The surface our nanobody covers is a patch of helices and loops, mixing aromatic, polar and charged side chains, on a DUF739 domain-containing protein from Veillonellaceae. Every structure here is predicted, and every effect on binding is judged from those models rather than measured.

Target: MPFTFDYRLLHCFIAKHFQSQAQFAQFLGISPQELKDRLDNEVPFTQREIDLTVCYATNKILTADQIVKLFFTHAVKKVDE

Starting nanobody: QVQLQESGGGLVQTGGSLRLSCKASGRTSSIKEMAWSRQAPGKQREFVASILKIGDKTYYSGSVKGRFTVSRDNAKETVYLQMNDLKPEDSAVYYCAALVVEKRGGRYNPNYYWGRGTQVTVSS

Predicted structure:
Amino acid sequence: MPFTFDYRLLHCFIAKHFQSQAQFAQFLGISPQELKDRLDNEVPFTQREIDLTVCYATNKILTADQIVKLFFTHAVKKVDE
Amino acid sequence: QVQLQESGGGLVQTGGSLRLSCKASGRTSSIKEMAWSRQAPGKQREFVASILKIGDKTYYSGSVKGRFTVSRDNAKETVYLQMNDLKPEDSAVYYCAALVVEKRGGRYNPNYYWGRGTQVTVSS
Repeated sequence: MPFTFDYRLLHCFIAKHFQSQAQFAQFLGISPQELKDRLDNEVPFTQREIDLTVCYATNKILTADQIVKLFFTHAVKKVDE
Repeated sequence: QVQLQESGGGLVQTGGSLRLSCKASGRTSSIKEMAWSRQAPGKQREFVASILKIGDKTYYSGSVKGRFTVSRDNAKETVYLQMNDLKPEDSAVYYCAALVVEKRGGRYNPNYYWGRGTQVTVSS
């Protein structure tokens, strides 16, 4: 069953700490289009990309709760709806 | 402020091995990740492997996983890429890169610094 992720909080995080998607893409070492594909659920974030964000996006290591909120919030699409 | 010098490239036969080295100099304390990327003629540069400075965690692209090993020597400020079981499709210019993240005055400014590259040619 294909789950997609809700990246609303990640979008807010990018705006707050990087000011643009282009700057976040540079931080991850990927192109803006590659980042767009991740944010659109076309291609998953790699473990490296998640780990870089956890360790180096801010001046402290993100908590497990923050990681889940940023990268692993399931989009709510119930099959029984 | 960060300079990267690759070495160890060359010509090798299919199935052979090479070890690339990348020495970092300058303001190396701000380096958070050392990475290898490669670019073959007519293709986009692609990620190959990297190692985080903290914890020595490593990452590999799917095309090289199991054949290449990245490692680091802190005393020499050097990262290595051991390339085994080389294939003609591994032929490329290999670039060392470093992720530098500075936080002067609370400002984050992430950038990759790139070396000049070293040619790896795998003959059939």

Numbering runs sequentially along each chain, with no antibody scheme. Each mutant makes one change to the best design so far and is compared with it.

## Mutant 1: Y59S

Problem: The binder's Tyr59, in CDR2, rests against target Gln47, Arg48 and Asp51, hydrogen-bonding to the aspartate. Would you expect Y59S to destabilise the complex?

Solution: Yes, it is likely destabilised. Serine touches only Arg48, apparently too short to reach Asp51, and new contacts elsewhere don't compensate.

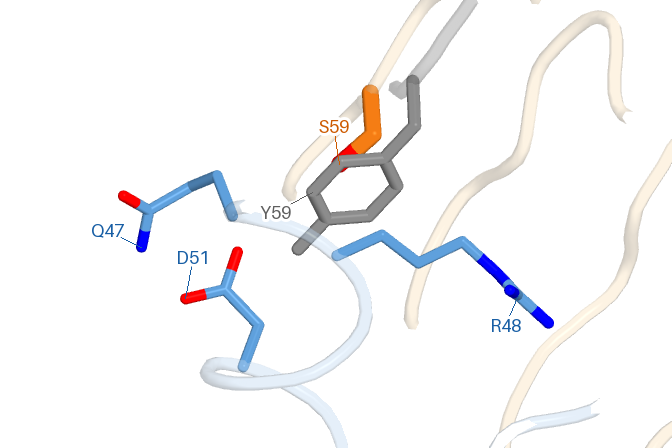
Y59S beside target Gln47, Arg48 and Asp51, with the old side chain gray, the new one orange and target residues blue. Only one of the repeated predictions is pictured each time, with dashes for its possible hydrogen bonds; a bond that most other predictions lack is treated as absent in the text.

## Mutant 2: K103R

Problem: Lys103, in the binder's CDR3, has no consistent contact with the target. Good or bad for binding: K103R?

Solution: Good, by prediction, and we keep it. Arginine retains the positive charge and just grazes target Asn59, too little contact to explain the gain.

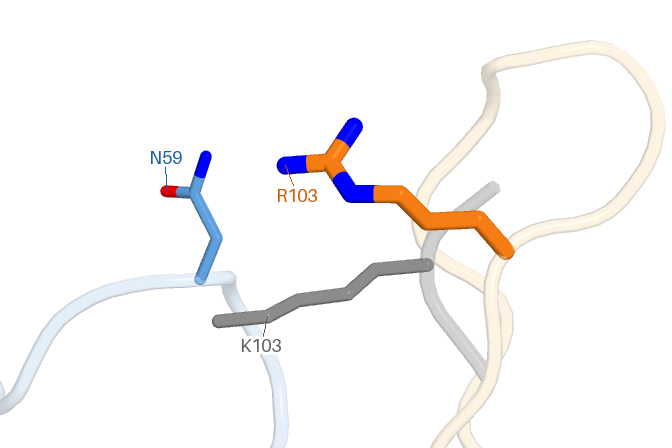
K103R near target Asn59.

## Mutant 3: I54V

Problem: The binder's Ile54, in CDR2, only brushes target Tyr56. Does I54V do anything to binding?

Solution: Not really, it's predicted to be neutral. The shorter valine loses that touch, which probably contributes little. Isoleucine stays.

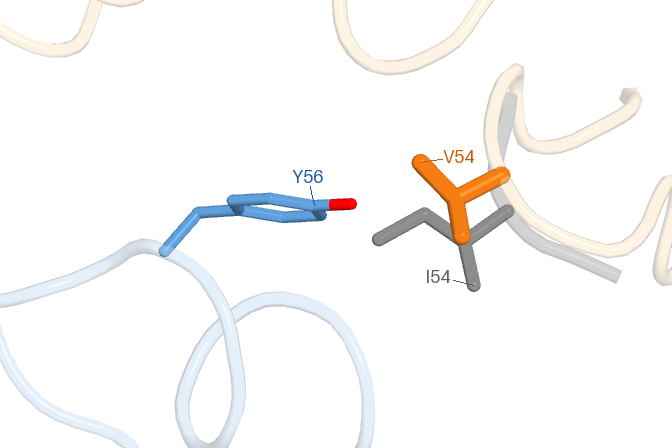
I54V near target Tyr56.

## Mutant 4: Y108H

Problem: Tyr108, in the binder's CDR3, lies along target Tyr56 through Asn59, hydrogen-bonding to the backbone of Tyr56 and Thr58. Would you expect Y108H to destabilise the complex?

Solution: No, stability likely stays about the same, so tyrosine remains. Histidine contacts target Phe18, Ala57 and Thr58 and bonds to Ala57's backbone, while its own backbone bonds to that of His17. This looks like an even trade.

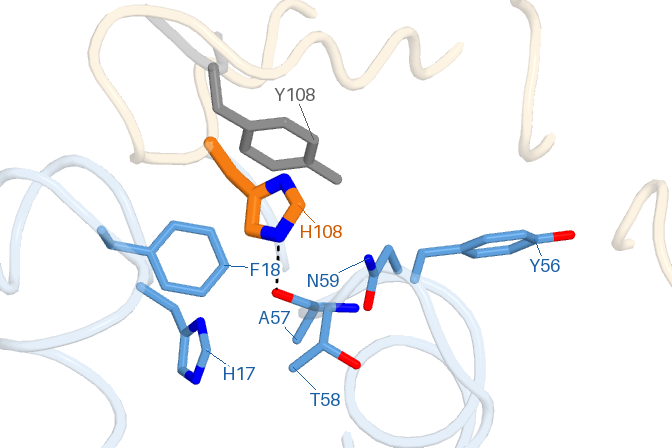
Y108H with target His17, Phe18 and Tyr56 through Asn59, the old binder overlaid on the new pose.

## Mutant 5: Y59W

Problem: The binder's Tyr59 leans on target Gln47 and Arg48 and hydrogen-bonds to Asp51. Good or bad for binding: Y59W?

Solution: Bad, with a large predicted loss. The mutant finds no reliable binding position, so we can only suspect that the bulkier ring, lacking a hydroxyl, suits this spot poorly.

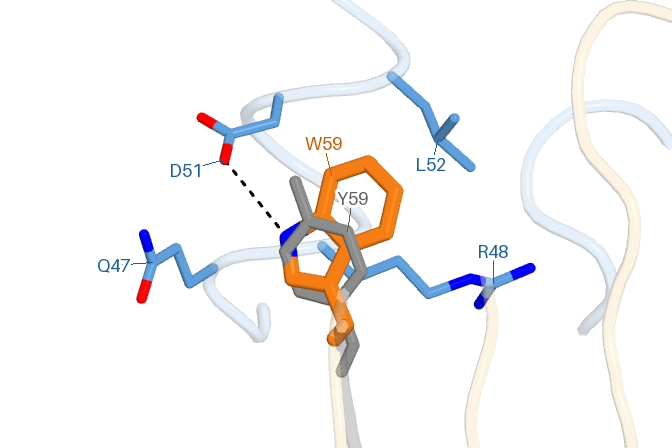
Y59W beside target Gln47, Arg48, Asp51 and Leu52.

## Mutant 6: N111Y

Problem: Asn111, in the binder's CDR3, hydrogen-bonds to target Gln26. Does N111Y do anything to binding?

Solution: Yes, it's predicted to weaken it. Tyrosine makes no lasting target contact, so the small amide's bond seems to be lost for nothing.

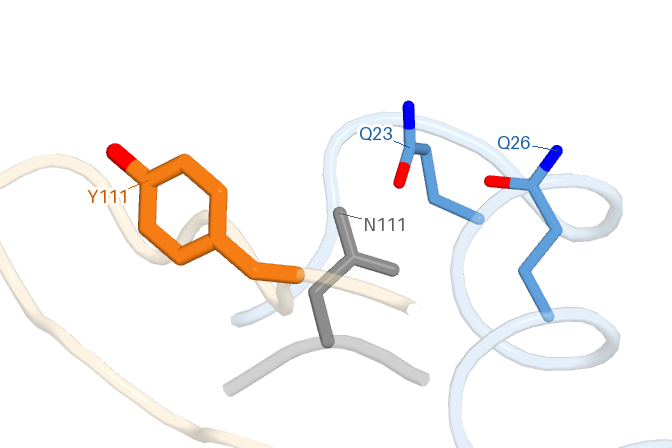
N111Y near target Gln23 and Gln26.

## Mutant 7: Y108T

Problem: The binder's Tyr108 still spans target Tyr56 through Asn59, with hydrogen bonds to their backbone. Would you expect Y108T to destabilise the complex?

Solution: No, it is likely stabilised, and threonine joins Arg103 in the best design so far. Like histidine, it touches target Phe18 and bonds to the backbone of His17 and Ala57, but its smaller polar side chain may fit more comfortably. Elsewhere, binder Lys32, Leu52 and Ile54 gain contacts with target Tyr56, Leu52 and Cys55, respectively.

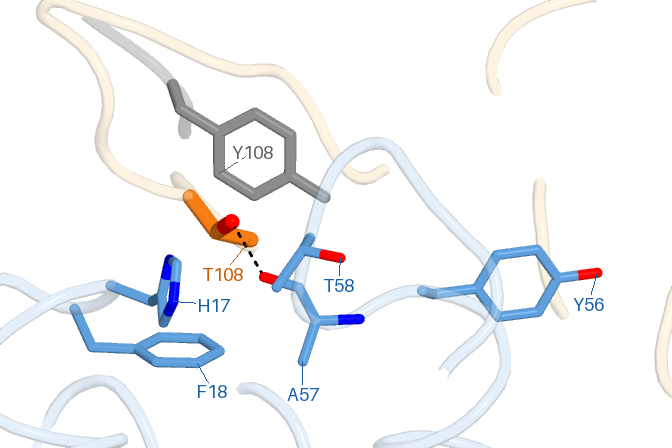
Y108T with target His17, Phe18, Tyr56, Ala57 and Thr58, the old binder overlaid on the new pose.

## Mutant 8: Y59G

Problem: The binder's Tyr59 retains its contacts with target Gln47, Arg48 and Asp51. Good or bad for binding: Y59G?

Solution: Bad, the model says. Glycine has no side chain to replace the ring's packing or the hydroxyl's bond. Binder Lys57 gains a salt bridge to Asp51, apparently not enough.

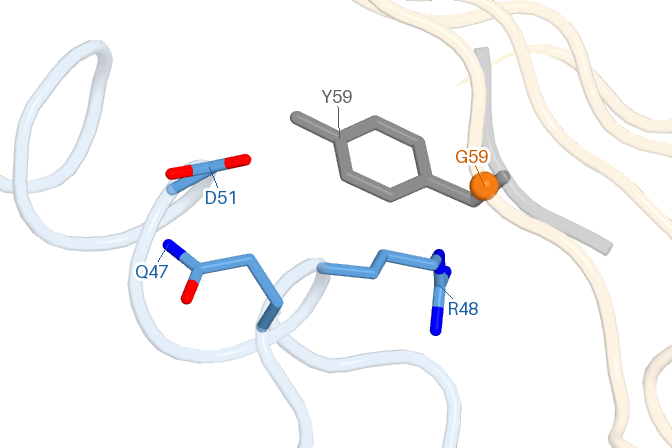
Y59G beside target Gln47, Arg48 and Asp51.

## Mutant 9: Y112H

Problem: Tyr112, in the binder's CDR3, sits against target Gly29 and hydrogen-bonds to Arg48 and the backbone of Phe27. Does Y112H do anything to binding?

Solution: Not really, it's computed to be neutral, and tyrosine stays. Histidine bonds to the backbone of target Gln26 instead, suggesting that tyrosine's particular bonds are dispensable.

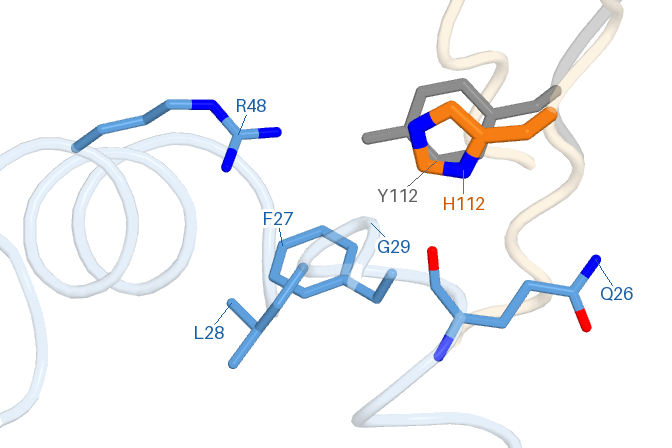
Y112H beside target Gln26 through Gly29 and Arg48.

## Mutant 10: T108F

Problem: The binder's Thr108 touches target Phe18 and bonds to the backbone of His17 and Ala57. Would you expect T108F to destabilise the complex?

Solution: Yes, it is likely destabilised, and severely. Phenylalanine contacts target Phe18, Phe27 and Ala57, but both bonds vanish, and binder Arg107 loses hold of Phe18 and Gln19. Tyrosine, histidine and threonine all bond to target backbone here, which nonpolar packing apparently cannot replace.

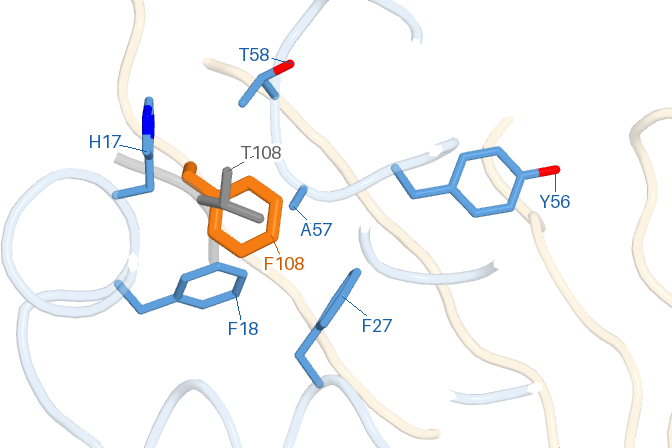
T108F among target His17, Phe18, Phe27, Tyr56, Ala57 and Thr58.

## Mutant 11: P110Y

Problem: Pro110, in the binder's CDR3, nestles against target Gln23 and Phe27. Good or bad for binding: P110Y?

Solution: Bad, by a wide predicted margin. Tyrosine reaches target Phe18, Phe27 and Ala57's backbone, and binder Arg103 gains hydrogen bonds. However, binder Val101 leaves Phe27, and Arg107 leaves Ala15 and His17. The compact, rigid proline probably shapes the loop so its neighbours can reach the target.

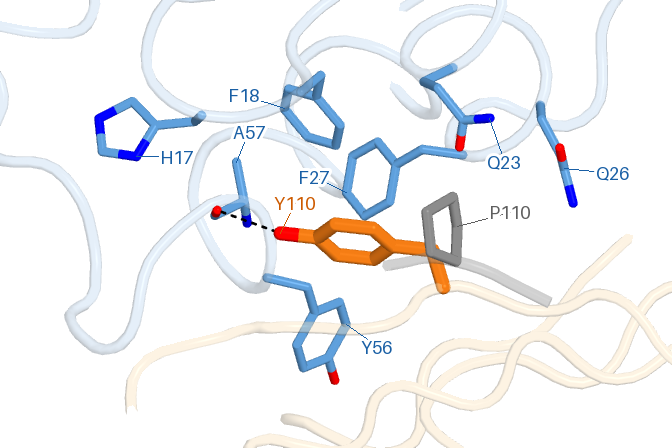
P110Y among target His17, Phe18, Gln23, Phe27 and Ala57.

## Mutant 12: Y59W

Problem: The binder's Tyr59 meets target Gln47, Arg48 and Asp51, bonding to the last. With Thr108 now in place, does Y59W do anything to binding?

Solution: Yes, it's expected to weaken it. Tryptophan packs against the same residues but makes no hydrogen bond to Asp51. Together with serine and glycine, this suggests the site wants a hydroxyl held at tyrosine's reach.

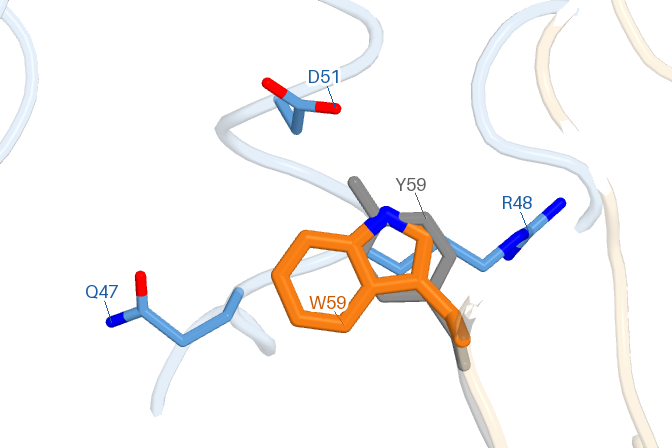
Y59W against target Gln47, Arg48 and Asp51.

## Mutant 13: Y112M

Problem: The binder's Tyr112 covers target Gly29 and bonds to Arg48 and Phe27's backbone. Would you expect Y112M to destabilise the complex?

Solution: No, stability likely holds about level, and we keep tyrosine. Methionine merely skims target Gln26 and Gly29, another sign that those bonds add little.

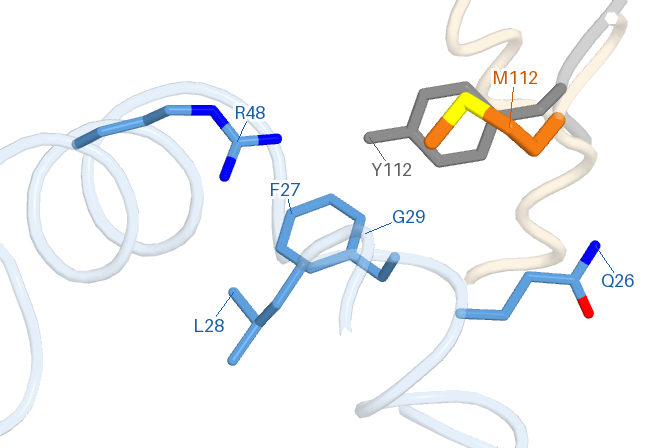
Y112M beside target Gln26 through Gly29 and Arg48.

## Mutant 14: L99K

Problem: Leu99, in the binder's CDR3, presses against target Phe27. Good or bad for binding: L99K?

Solution: Bad, with a steep predicted drop. No trustworthy complex emerges, so there are no new contacts to read. Burying a charge against this hydrophobic patch is a plausible cause.

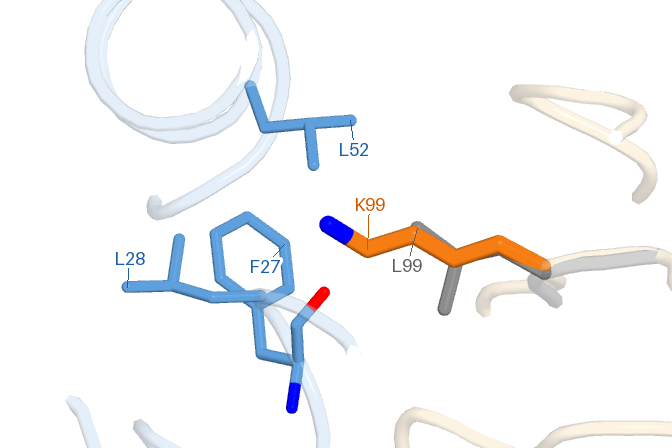
L99K near target Phe27, Leu28 and Leu52, the mutant overlaid on the earlier design's pose.

## Mutant 15: I54V

Problem: The binder's Ile54 now packs against target Cys55 and Tyr56, its backbone hydrogen-bonding to Tyr56. Does I54V do anything to binding here?

Solution: Not really, it's again modelled as neutral, so isoleucine stays. Valine keeps both interactions with Tyr56 and gives up only Cys55, seemingly a minor contact.

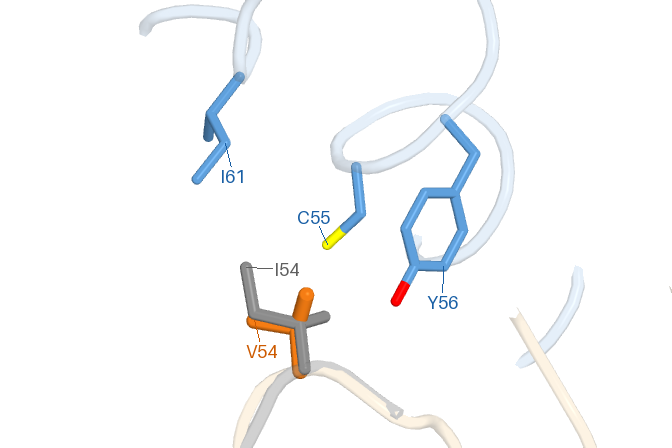
I54V near target Cys55, Tyr56 and Ile61.

## Mutant 16: Y112W

Problem: The binder's Tyr112 lies on target Gly29, bonded to Arg48 and Phe27's backbone. Would you expect Y112W to destabilise the complex?

Solution: No, it is likely stabilised, and we keep tryptophan. It bonds to the backbone of target Gln26 and packs against Gln26 and Gly29, although binder Lys32 and Tyr59 each lose a contact. Histidine makes that bond too without a gain, so the broader ring's packing probably makes the difference.

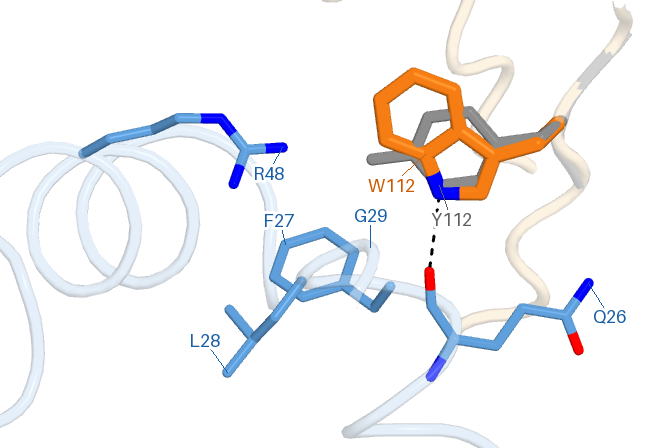
Y112W beside target Gln26 through Gly29 and Arg48.

## What this target wants

The best design overall carries K103R, Y108T and Y112W. Its interface is confidently modelled, and its predicted binding is far better than the starting nanobody's.

Final nanobody: QVQLQESGGGLVQTGGSLRLSCKASGRTSSIKEMAWSRQAPGKQREFVASILKIGDKTYYSGSVKGRFTVSRDNAKETVYLQMNDLKPEDSAVYYCAALVVERRGGRTNPNWYWGRGTQVTVSS

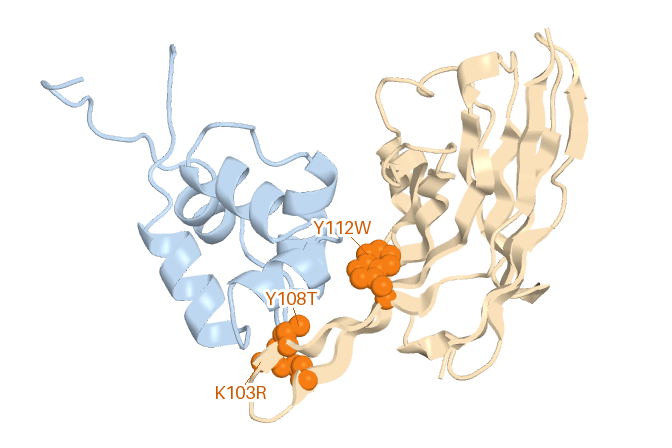
The final complex, with the target pale blue, the binder pale orange and side chains that differ from the start as orange spheres.

Around target Arg48 and Asp51, the predictions favor binder Tyr59, whose ring packs while its hydroxyl bonds. Binder Glu33 adds a salt bridge to Arg48, though no mutant tests it. Against target Phe27, they favor hydrophobic Leu99 and compact Pro110.

Elsewhere on the binder, they favor a small polar threonine at 108, bonding to target backbone, and a broad tryptophan at 112, covering target Gln26 and Gly29. Arginine beats lysine at 103 for unclear reasons, and 54 accepts isoleucine or valine.

They argue against shrinking or enlarging Tyr59, putting lysine at 99, and placing phenylalanine at 108 or tyrosine at 110 or 111.